The surface this nanobody covers is formed by helices and neighbouring strands of a type II toxin-antitoxin system YafQ family toxin from Agrilactobacillus fermenti. It combines small aliphatic side chains and tyrosine rings with charged residues on either side. Every structure and every verdict on binding here comes from computation, not experiment.

The target, possibly one domain of the protein: MIIKRANSFKRQYKKLKKSGYNMTLLDQAIAAVYYNDRPILKKLKDHPLRGKFNGDRELHIQGDWLLRYNIDADRLTLLLLATGTHRNVLGIE

The starting nanobody, numbered sequentially along its chain: QVQLQESGGGLVQAGGSLRLSCAASGNVSTINLSGWYRQAPGKEREFVAGIYSAGTTYADSVKGRFTISRDNAKNTVYLQMNSLKPEDTAVYYCAALSIEDVKEYWGQGTQVTVSS

The predicted pose of the binder on its target:
């Protein structure tokens, strides 16, 4: 499976890293998605999104920190879409 | 840059055991996850086992028989293969992934042949 990153994800990742966030937690979550580690994903409250983001999934890294992603089964691709606060990831909350 | 070197493959009787090793060199601190894949003749490469900081995962066909582990001091990932079956015959590839760099690294593969 190939990983690709949206431009928004790249910018948000860099901002979090420069702000001193524990990026090991994000990398752990991404690896759990990559390996489809069900027990870990359950702990992170991984779930599908609806409406505007229909087809995407999100999980909770810690506190207000989210990861939004999509898996394109046809291209065997994990697309990392956004990470950060609910507002940064979902644009509303 | 990361380089991966597999070893430990060979010929073994059904029911036997082998231990594969994958030694990593180079910028090994950038690796977030490692795994084993296999490809039998005429088949697509398939996932076998994976390891990362939060745990391990296995393909259903190898659960209970194979164990992936890591020695951080040696930067080496292992695949202990027990209760081998002829269906396990394949070239086994080690892979590693850096999430930040979005880079996949692959070894050259090691042949495992299980005779009945």

At the outset, the binder's CDR1, CDR2 and framework residue Phe47 gather around the target's helical Ala31, Tyr34 and Tyr35 and the loop residue Asp37. CDR3 extends to the target's strand residues Ile3 and Arg5 and to its helical Tyr13 and Lys17. Each mutant is compared with the parent, the best design up to that point.

## Leu33Tyr, Ala54Leu and Glu100Val

This triple mutant is expected to reduce affinity greatly. In the parent, CDR1 Leu33 rests against the target's Ala31, Tyr34 and Tyr35, CDR2 Ala54 meets the target's Ile40, and CDR3 Glu100 forms a salt bridge with the target's Lys17. The mutations enlarge the first two side chains and remove the charge of the third. No reliable binding mode emerges, and the blame cannot be divided.

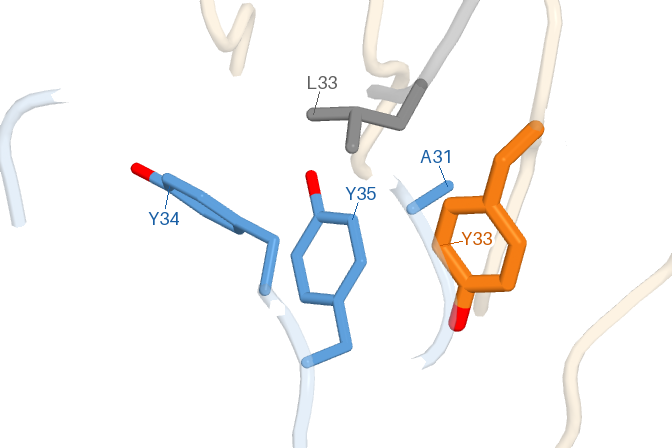
Leu33Tyr beside the target's Ala31, Tyr34 and Tyr35, with the old side chain gray, the new one orange and target residues blue. Each close-up shows one of several predicted models, with close polar atoms joined by dashes; a bond that most other predictions lack is treated as absent in the text.

## Gly35Ser, Tyr52Phe and Glu100Thr

With these mutations the modelled interaction gets much weaker. Serine adds a side chain in CDR1 where glycine grazes the target's Tyr35. Phenylalanine in CDR2 cannot keep Tyr52's hydrogen bond to the target's Asp37, nor threonine the salt bridge of Glu100. The complex has no dependable model, and any of these changes could contribute.

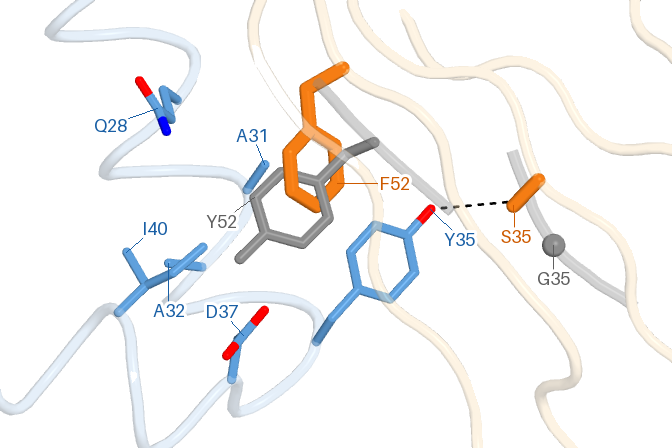
Tyr52Phe and Gly35Ser, with the target's Ala31, Ala32, Tyr35 and Asp37.

## Tyr52Arg, Leu97Ile and Glu104Gly

Together these are predicted to be very harmful. The nanobody adopts a different pose, in which Arg52 abandons the tyrosine's site by the target's Ala31, Ala32, Tyr35 and Asp37. It makes a salt bridge with the target's Asp27 but lies near the like charge of Lys17. In CDR3, Ile97 adds the target's Ile30 and Ala31 to leucine's contacts, while position 104 remains marginal. The new contacts apparently fail to make up for the original arrangement.

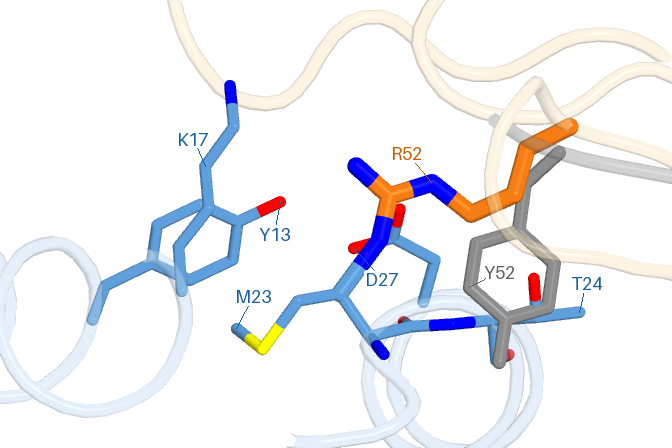
Tyr52Arg, with the old binder laid onto the new pose, near the target's Lys17, Met23, Thr24 and Asp27.

## Tyr52Phe

On its own, this mutation is expected to reduce affinity sharply. Phenylalanine keeps the ring that lies against the target's Ala31, Ala32 and Tyr35 but lacks the hydroxyl that bonds to Asp37. Since no convincing pose survives so small a change, that hydrogen bond probably helps fix CDR2 in place.

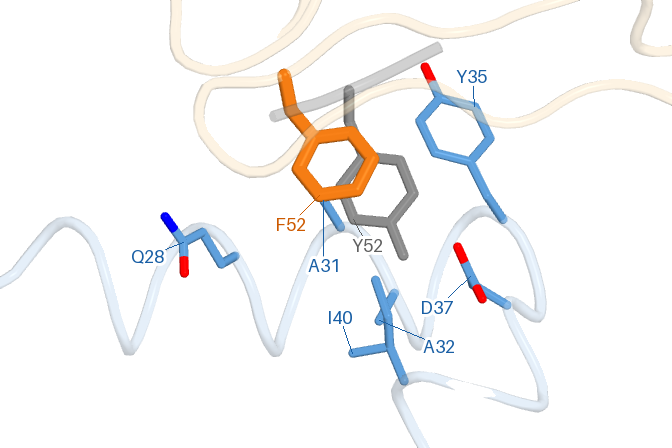
Tyr52Phe among the target's Gln28, Ala31, Ala32, Tyr35 and Asp37.

## Thr57Val

The modelled interaction gets stronger with this CDR2 mutation. Valine has nearly the shape of threonine, with a methyl in place of the hydroxyl, and it touches the same target residues, Tyr35 and Asp37. A nonpolar group plausibly suits the tyrosine ring better and costs less to take out of water. Although the binder's Ser53 no longer packs against the target's Gln28, this mutant becomes the parent.

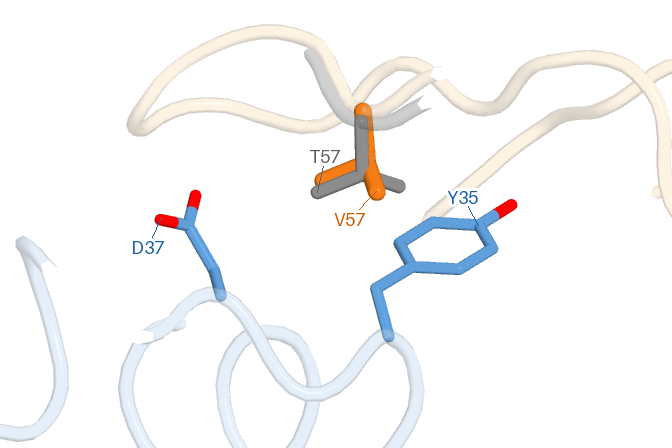
Thr57Val next to the target's Tyr35 and Asp37.

## Tyr52Asn

Asparagine here is predicted to be very harmful, and the mutant cannot be placed with confidence. Its amide can donate a hydrogen bond, but is probably too short to reach the target's Asp37 as tyrosine does. It also offers no ring to cover the target's Ala31, Ala32 and Tyr35.

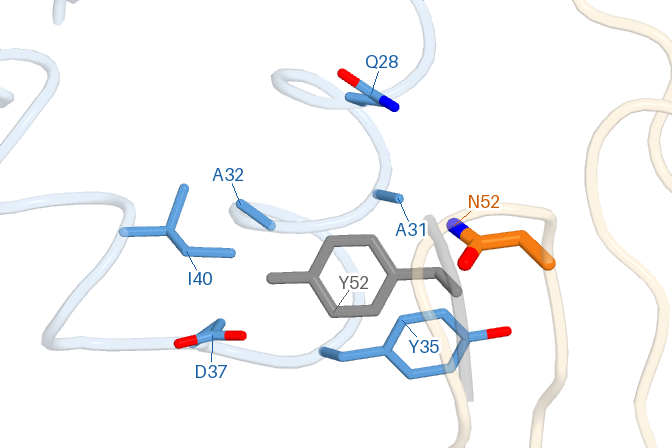
Tyr52Asn with the target's Gln28, Ala31, Ala32, Tyr35 and Asp37.

## Leu33Met

This exchange is predicted to be harmless, though it brings no gain. Methionine, flexible and similarly nonpolar, takes over leucine's contacts with the target's Ala31, Tyr34 and Tyr35, while the binder's Ile99 loses touch with Ala31. The site seems to accept more than one hydrophobic shape. The parent keeps leucine.

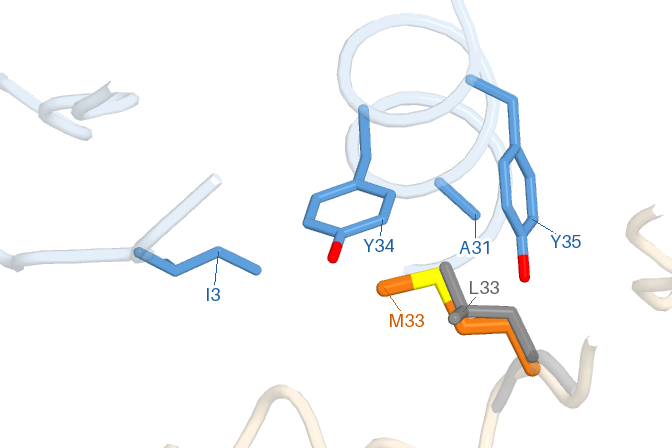
Leu33Met beside the target's Ala31, Tyr34 and Tyr35.

## Leu33Tyr, Gly50Pro and Tyr52Arg

A large drop in affinity is expected from this combination. The pose shifts: Tyr33 trades the target's Tyr34 for Gln28, and in CDR2 Pro50 has no lasting contact while Arg52 only brushes the target's Thr24 and Gln28. The binder's Ser34 and Phe47 both let go of the target's Tyr35. Framework Tyr37 picks up that ring and bonds to the target's Asp37, but seemingly cannot replace what is lost.

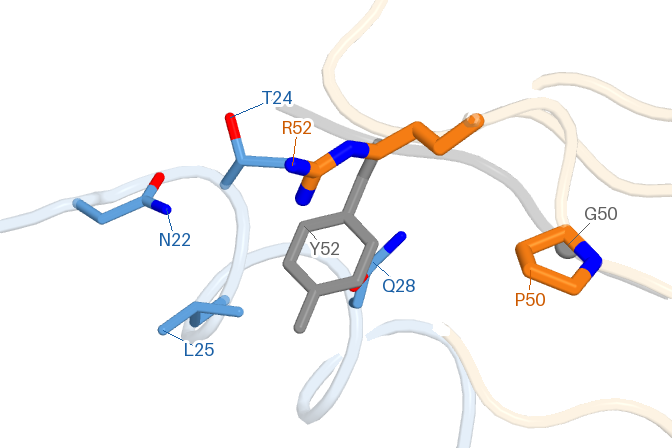
Tyr52Arg and Gly50Pro, with the old binder laid onto the new pose, near the target's Thr24 and Gln28.

## Ser34Met, Val57Asp and Ile99Lys

The modelled interaction becomes far weaker, with no trustworthy pose. Aspartate at 57 would bring a negative charge beside the target's Asp37, and lysine would put a charge where CDR3 Ile99 lies against the target's Asp27, Ile30 and Ala31. Methionine adds bulk at Ser34, whose backbone bonds to the target's Tyr35. Each is a plausible cause, but none is isolated.

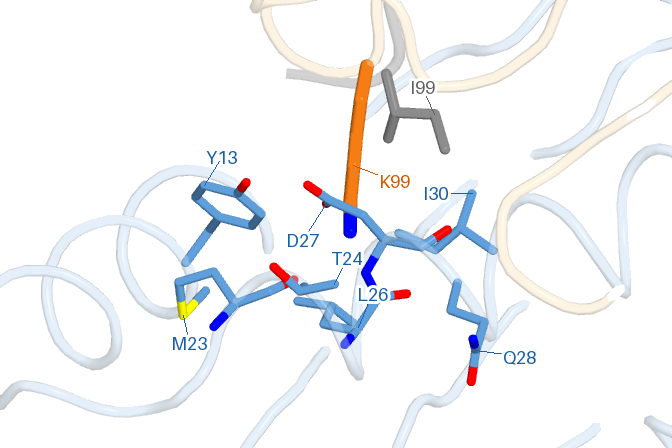
Ile99Lys, with the mutant laid onto the earlier design's pose, near the target's Asp27 and Ile30.

## Leu33Met, Ser34Thr and Ser53Gly

This set is expected to reduce affinity. Met33 keeps leucine's contacts and Thr34 keeps the backbone bond to the target's Tyr35, but Gly53 in CDR2 gives up serine's hydrogen bond to the target's Gln28. The binder's Ala54 also leaves the target's Gln28 and Ile40, and its Ile99 leaves Ala31. Because Leu33Met alone is neutral, the cost likely involves the other mutations or the combination.

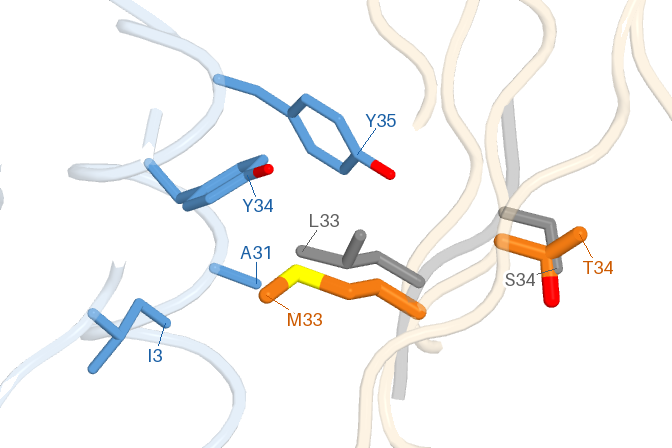
Leu33Met and Ser34Thr beside the target's Ala31, Tyr34 and Tyr35.

## Val57Pro

Predicted affinity is essentially unchanged. Proline still rests on the target's Tyr35, although it no longer touches Asp37. This suggests that a compact nonpolar group against the ring is what position 57 chiefly supplies. Valine stays.

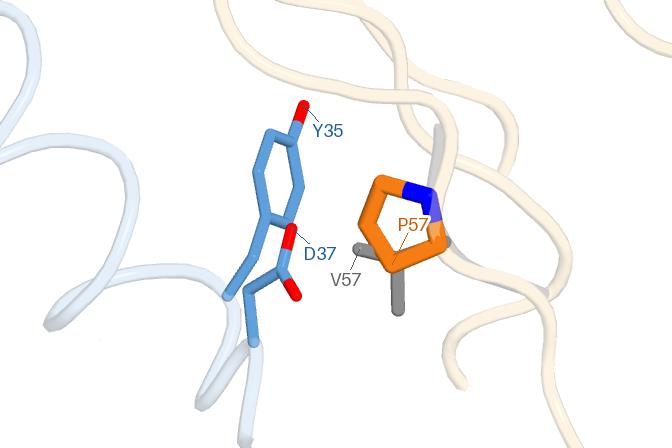
Val57Pro next to the target's Tyr35 and Asp37.

## Tyr52Val

Valine at this position is predicted to do severe harm, leaving no credible binding mode. It has neither tyrosine's broad face for the target's helix nor its hydroxyl for Asp37. Taken with phenylalanine and asparagine, the result implies that the site needs both features together.

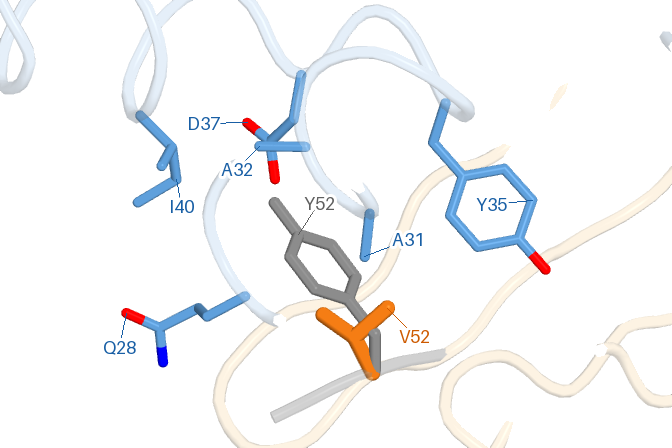
Tyr52Val, with the mutant laid onto the earlier design's pose, among the target's Ala31, Ala32, Tyr35 and Asp37.

## Ser53Gly, Gly55Asn and Val102Ala

These mutations are expected to enhance affinity. Gly53 again forfeits the bond to the target's Gln28, and the binder's Ala54 and Ile99 lose the same contacts as in the earlier Gly53 mutant. This time, however, CDR2 Asn55 reaches the target's Ile40, which glycine did not, and the binder's Asn32 packs against the target's Asp27. In CDR3, the smaller Ala102 retains valine's contacts with the target's Ile3 and Arg5. No single mutation can be credited, and all pass into the new parent.

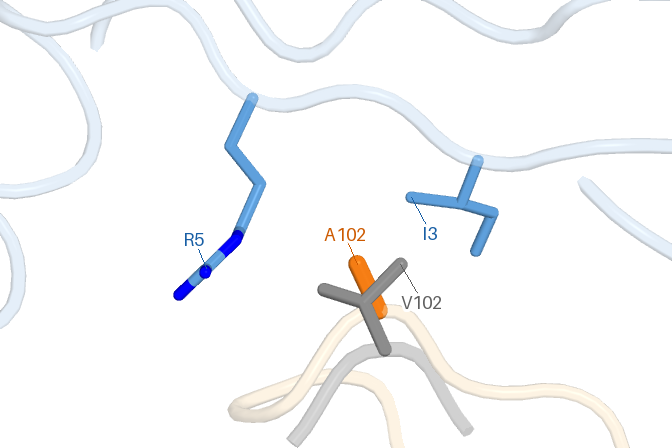
Val102Ala beside the target's Ile3 and Arg5.

## Leu33Phe, Leu97Val and Asp101Glu

The modelled interaction gets stronger with this trio. Phe33 presents an aromatic ring to the target's Ala31, Tyr34 and Tyr35, while the shorter Val97 keeps Tyr34 and releases Ile3. In CDR3, Glu101 lacks even aspartate's faint contact with the target's Arg5. The binder's Glu104 gains the target's Met1, whereas its Asn32 and Ala102 stop packing against Asp27 and Arg5, respectively. A larger ring and a smaller neighbour may fit well together, but their effects are not separated. All three mutations are carried forward.

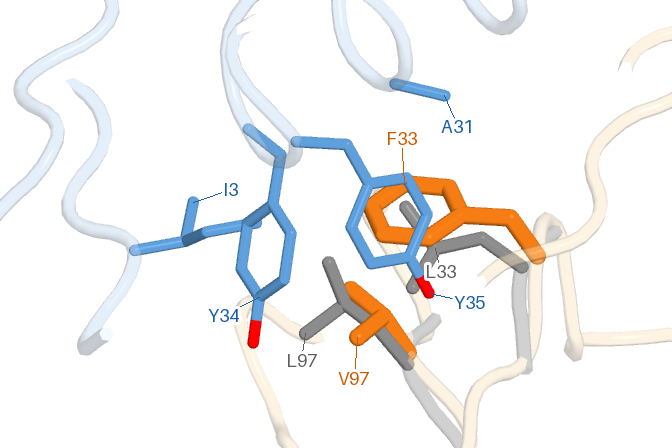
Leu33Phe and Leu97Val with the target's Ile3, Ala31, Tyr34 and Tyr35.

## Gly50Lys

This mutation is expected to lower affinity drastically. Glycine at this CDR2 position only skims the target's Tyr35, yet with lysine no reliable complex is found. A long, charged side chain probably has no room where the nanobody closes around that ring.

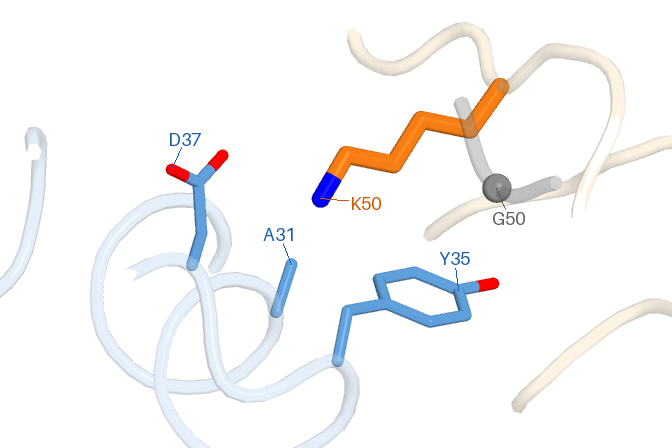
Gly50Lys near the target's Ala31, Tyr35 and Asp37.

## Ile51Arg

The modelled interaction is about as strong as before. Both residues make only glancing contact with the target's Tyr35, and the binder's Ala102 regains the target's Arg5. Unlike position 50 next door, this side chain probably points away from the interface. Isoleucine is retained.

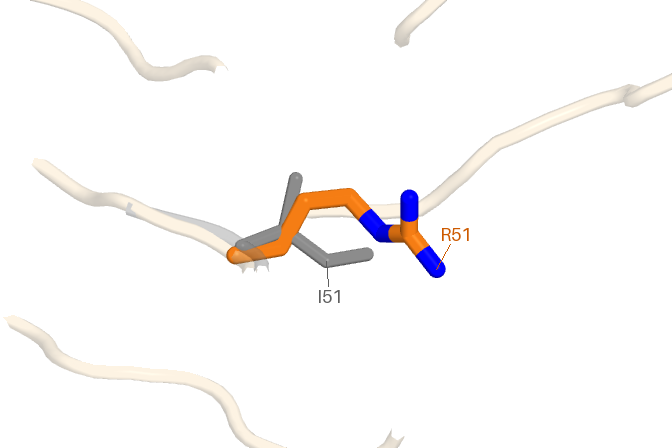
Ile51Arg, with no target residue close enough to be drawn.

## Phe33Tyr

The added hydroxyl is predicted to be very harmful. The ring still meets the target's Ala31, Tyr34 and Tyr35, and the binder's Ala102 recovers Arg5. However, the backbone of the binder's Gly35 loses a hydrogen bond to the target's Tyr35, and its Glu104 loses the target's Met1. A site that takes leucine, methionine and phenylalanine may have neither room nor a partner for a polar tip.

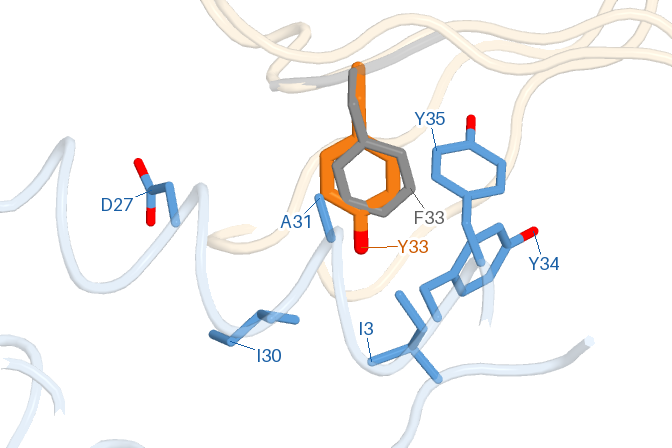
Phe33Tyr among the target's Ile3, Ile30, Ala31, Tyr34 and Tyr35.

## Val97Ile

This CDR3 mutation is predicted to be neutral. Isoleucine lies on the target's Tyr34 as valine does, its extra carbon finds no new partner, and the binder's Glu104 slips off the target's Met1. Valine remains.

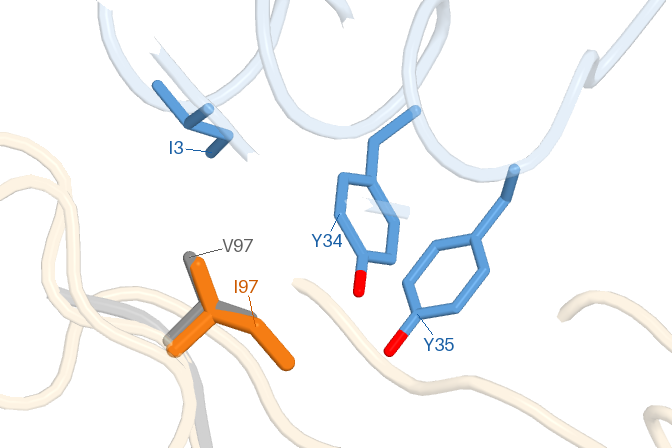
Val97Ile beside the target's Ile3, Tyr34 and Tyr35.

## What the target asks of a binder

The best design carries Leu33Phe, Ser53Gly, Gly55Asn, Thr57Val, Leu97Val, Asp101Glu and Val102Ala. It has a confidently modelled interface and is expected to bind far more strongly than the starting nanobody.

Its sequence: QVQLQESGGGLVQAGGSLRLSCAASGNVSTINFSGWYRQAPGKEREFVAGIYGANTVYADSVKGRFTISRDNAKNTVYLQMNSLKPEDTAVYYCAAVSIEEAKEYWGQGTQVTVSS

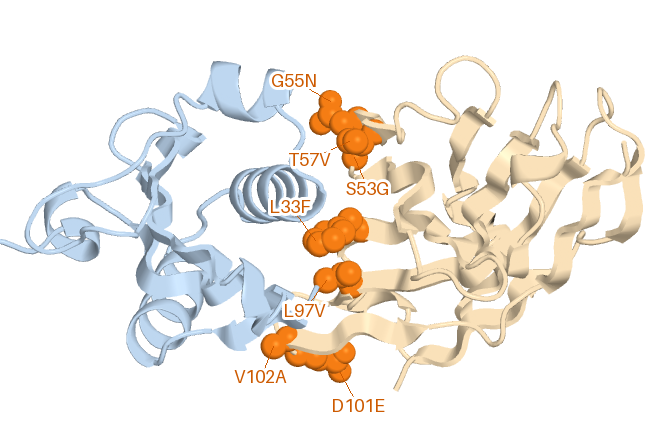
The final complex, with the target pale blue, the binder pale orange and side chains that differ from the start as orange spheres.

The predictions favor a binder that encloses the target's Tyr35, using the backbone of Ser34 and Gly35 for hydrogen bonds and Phe33, Phe47, Tyr52 and Val57 for packing. Binder position 52 calls for tyrosine, with its ring on the helix and its hydroxyl on the target's Asp37. Position 33 suits a wholly nonpolar side chain, 57 a compact one such as valine or proline, and 97 valine or isoleucine against the target's Tyr34.

Around this core, the favored design keeps Asn32 bonded to the target's Asp27, Ile99 against the target's Ile30, and Glu100 paired with the target's Lys17, while Glu104 bonds to the target's Met1 and Tyr34. None of these binder residues is tested alone, so their importance is less certain.

The clearest things to avoid, on these predictions, are replacing the binder's Tyr52, putting tyrosine at position 33, and exchanging Gly50 for a long, charged side chain.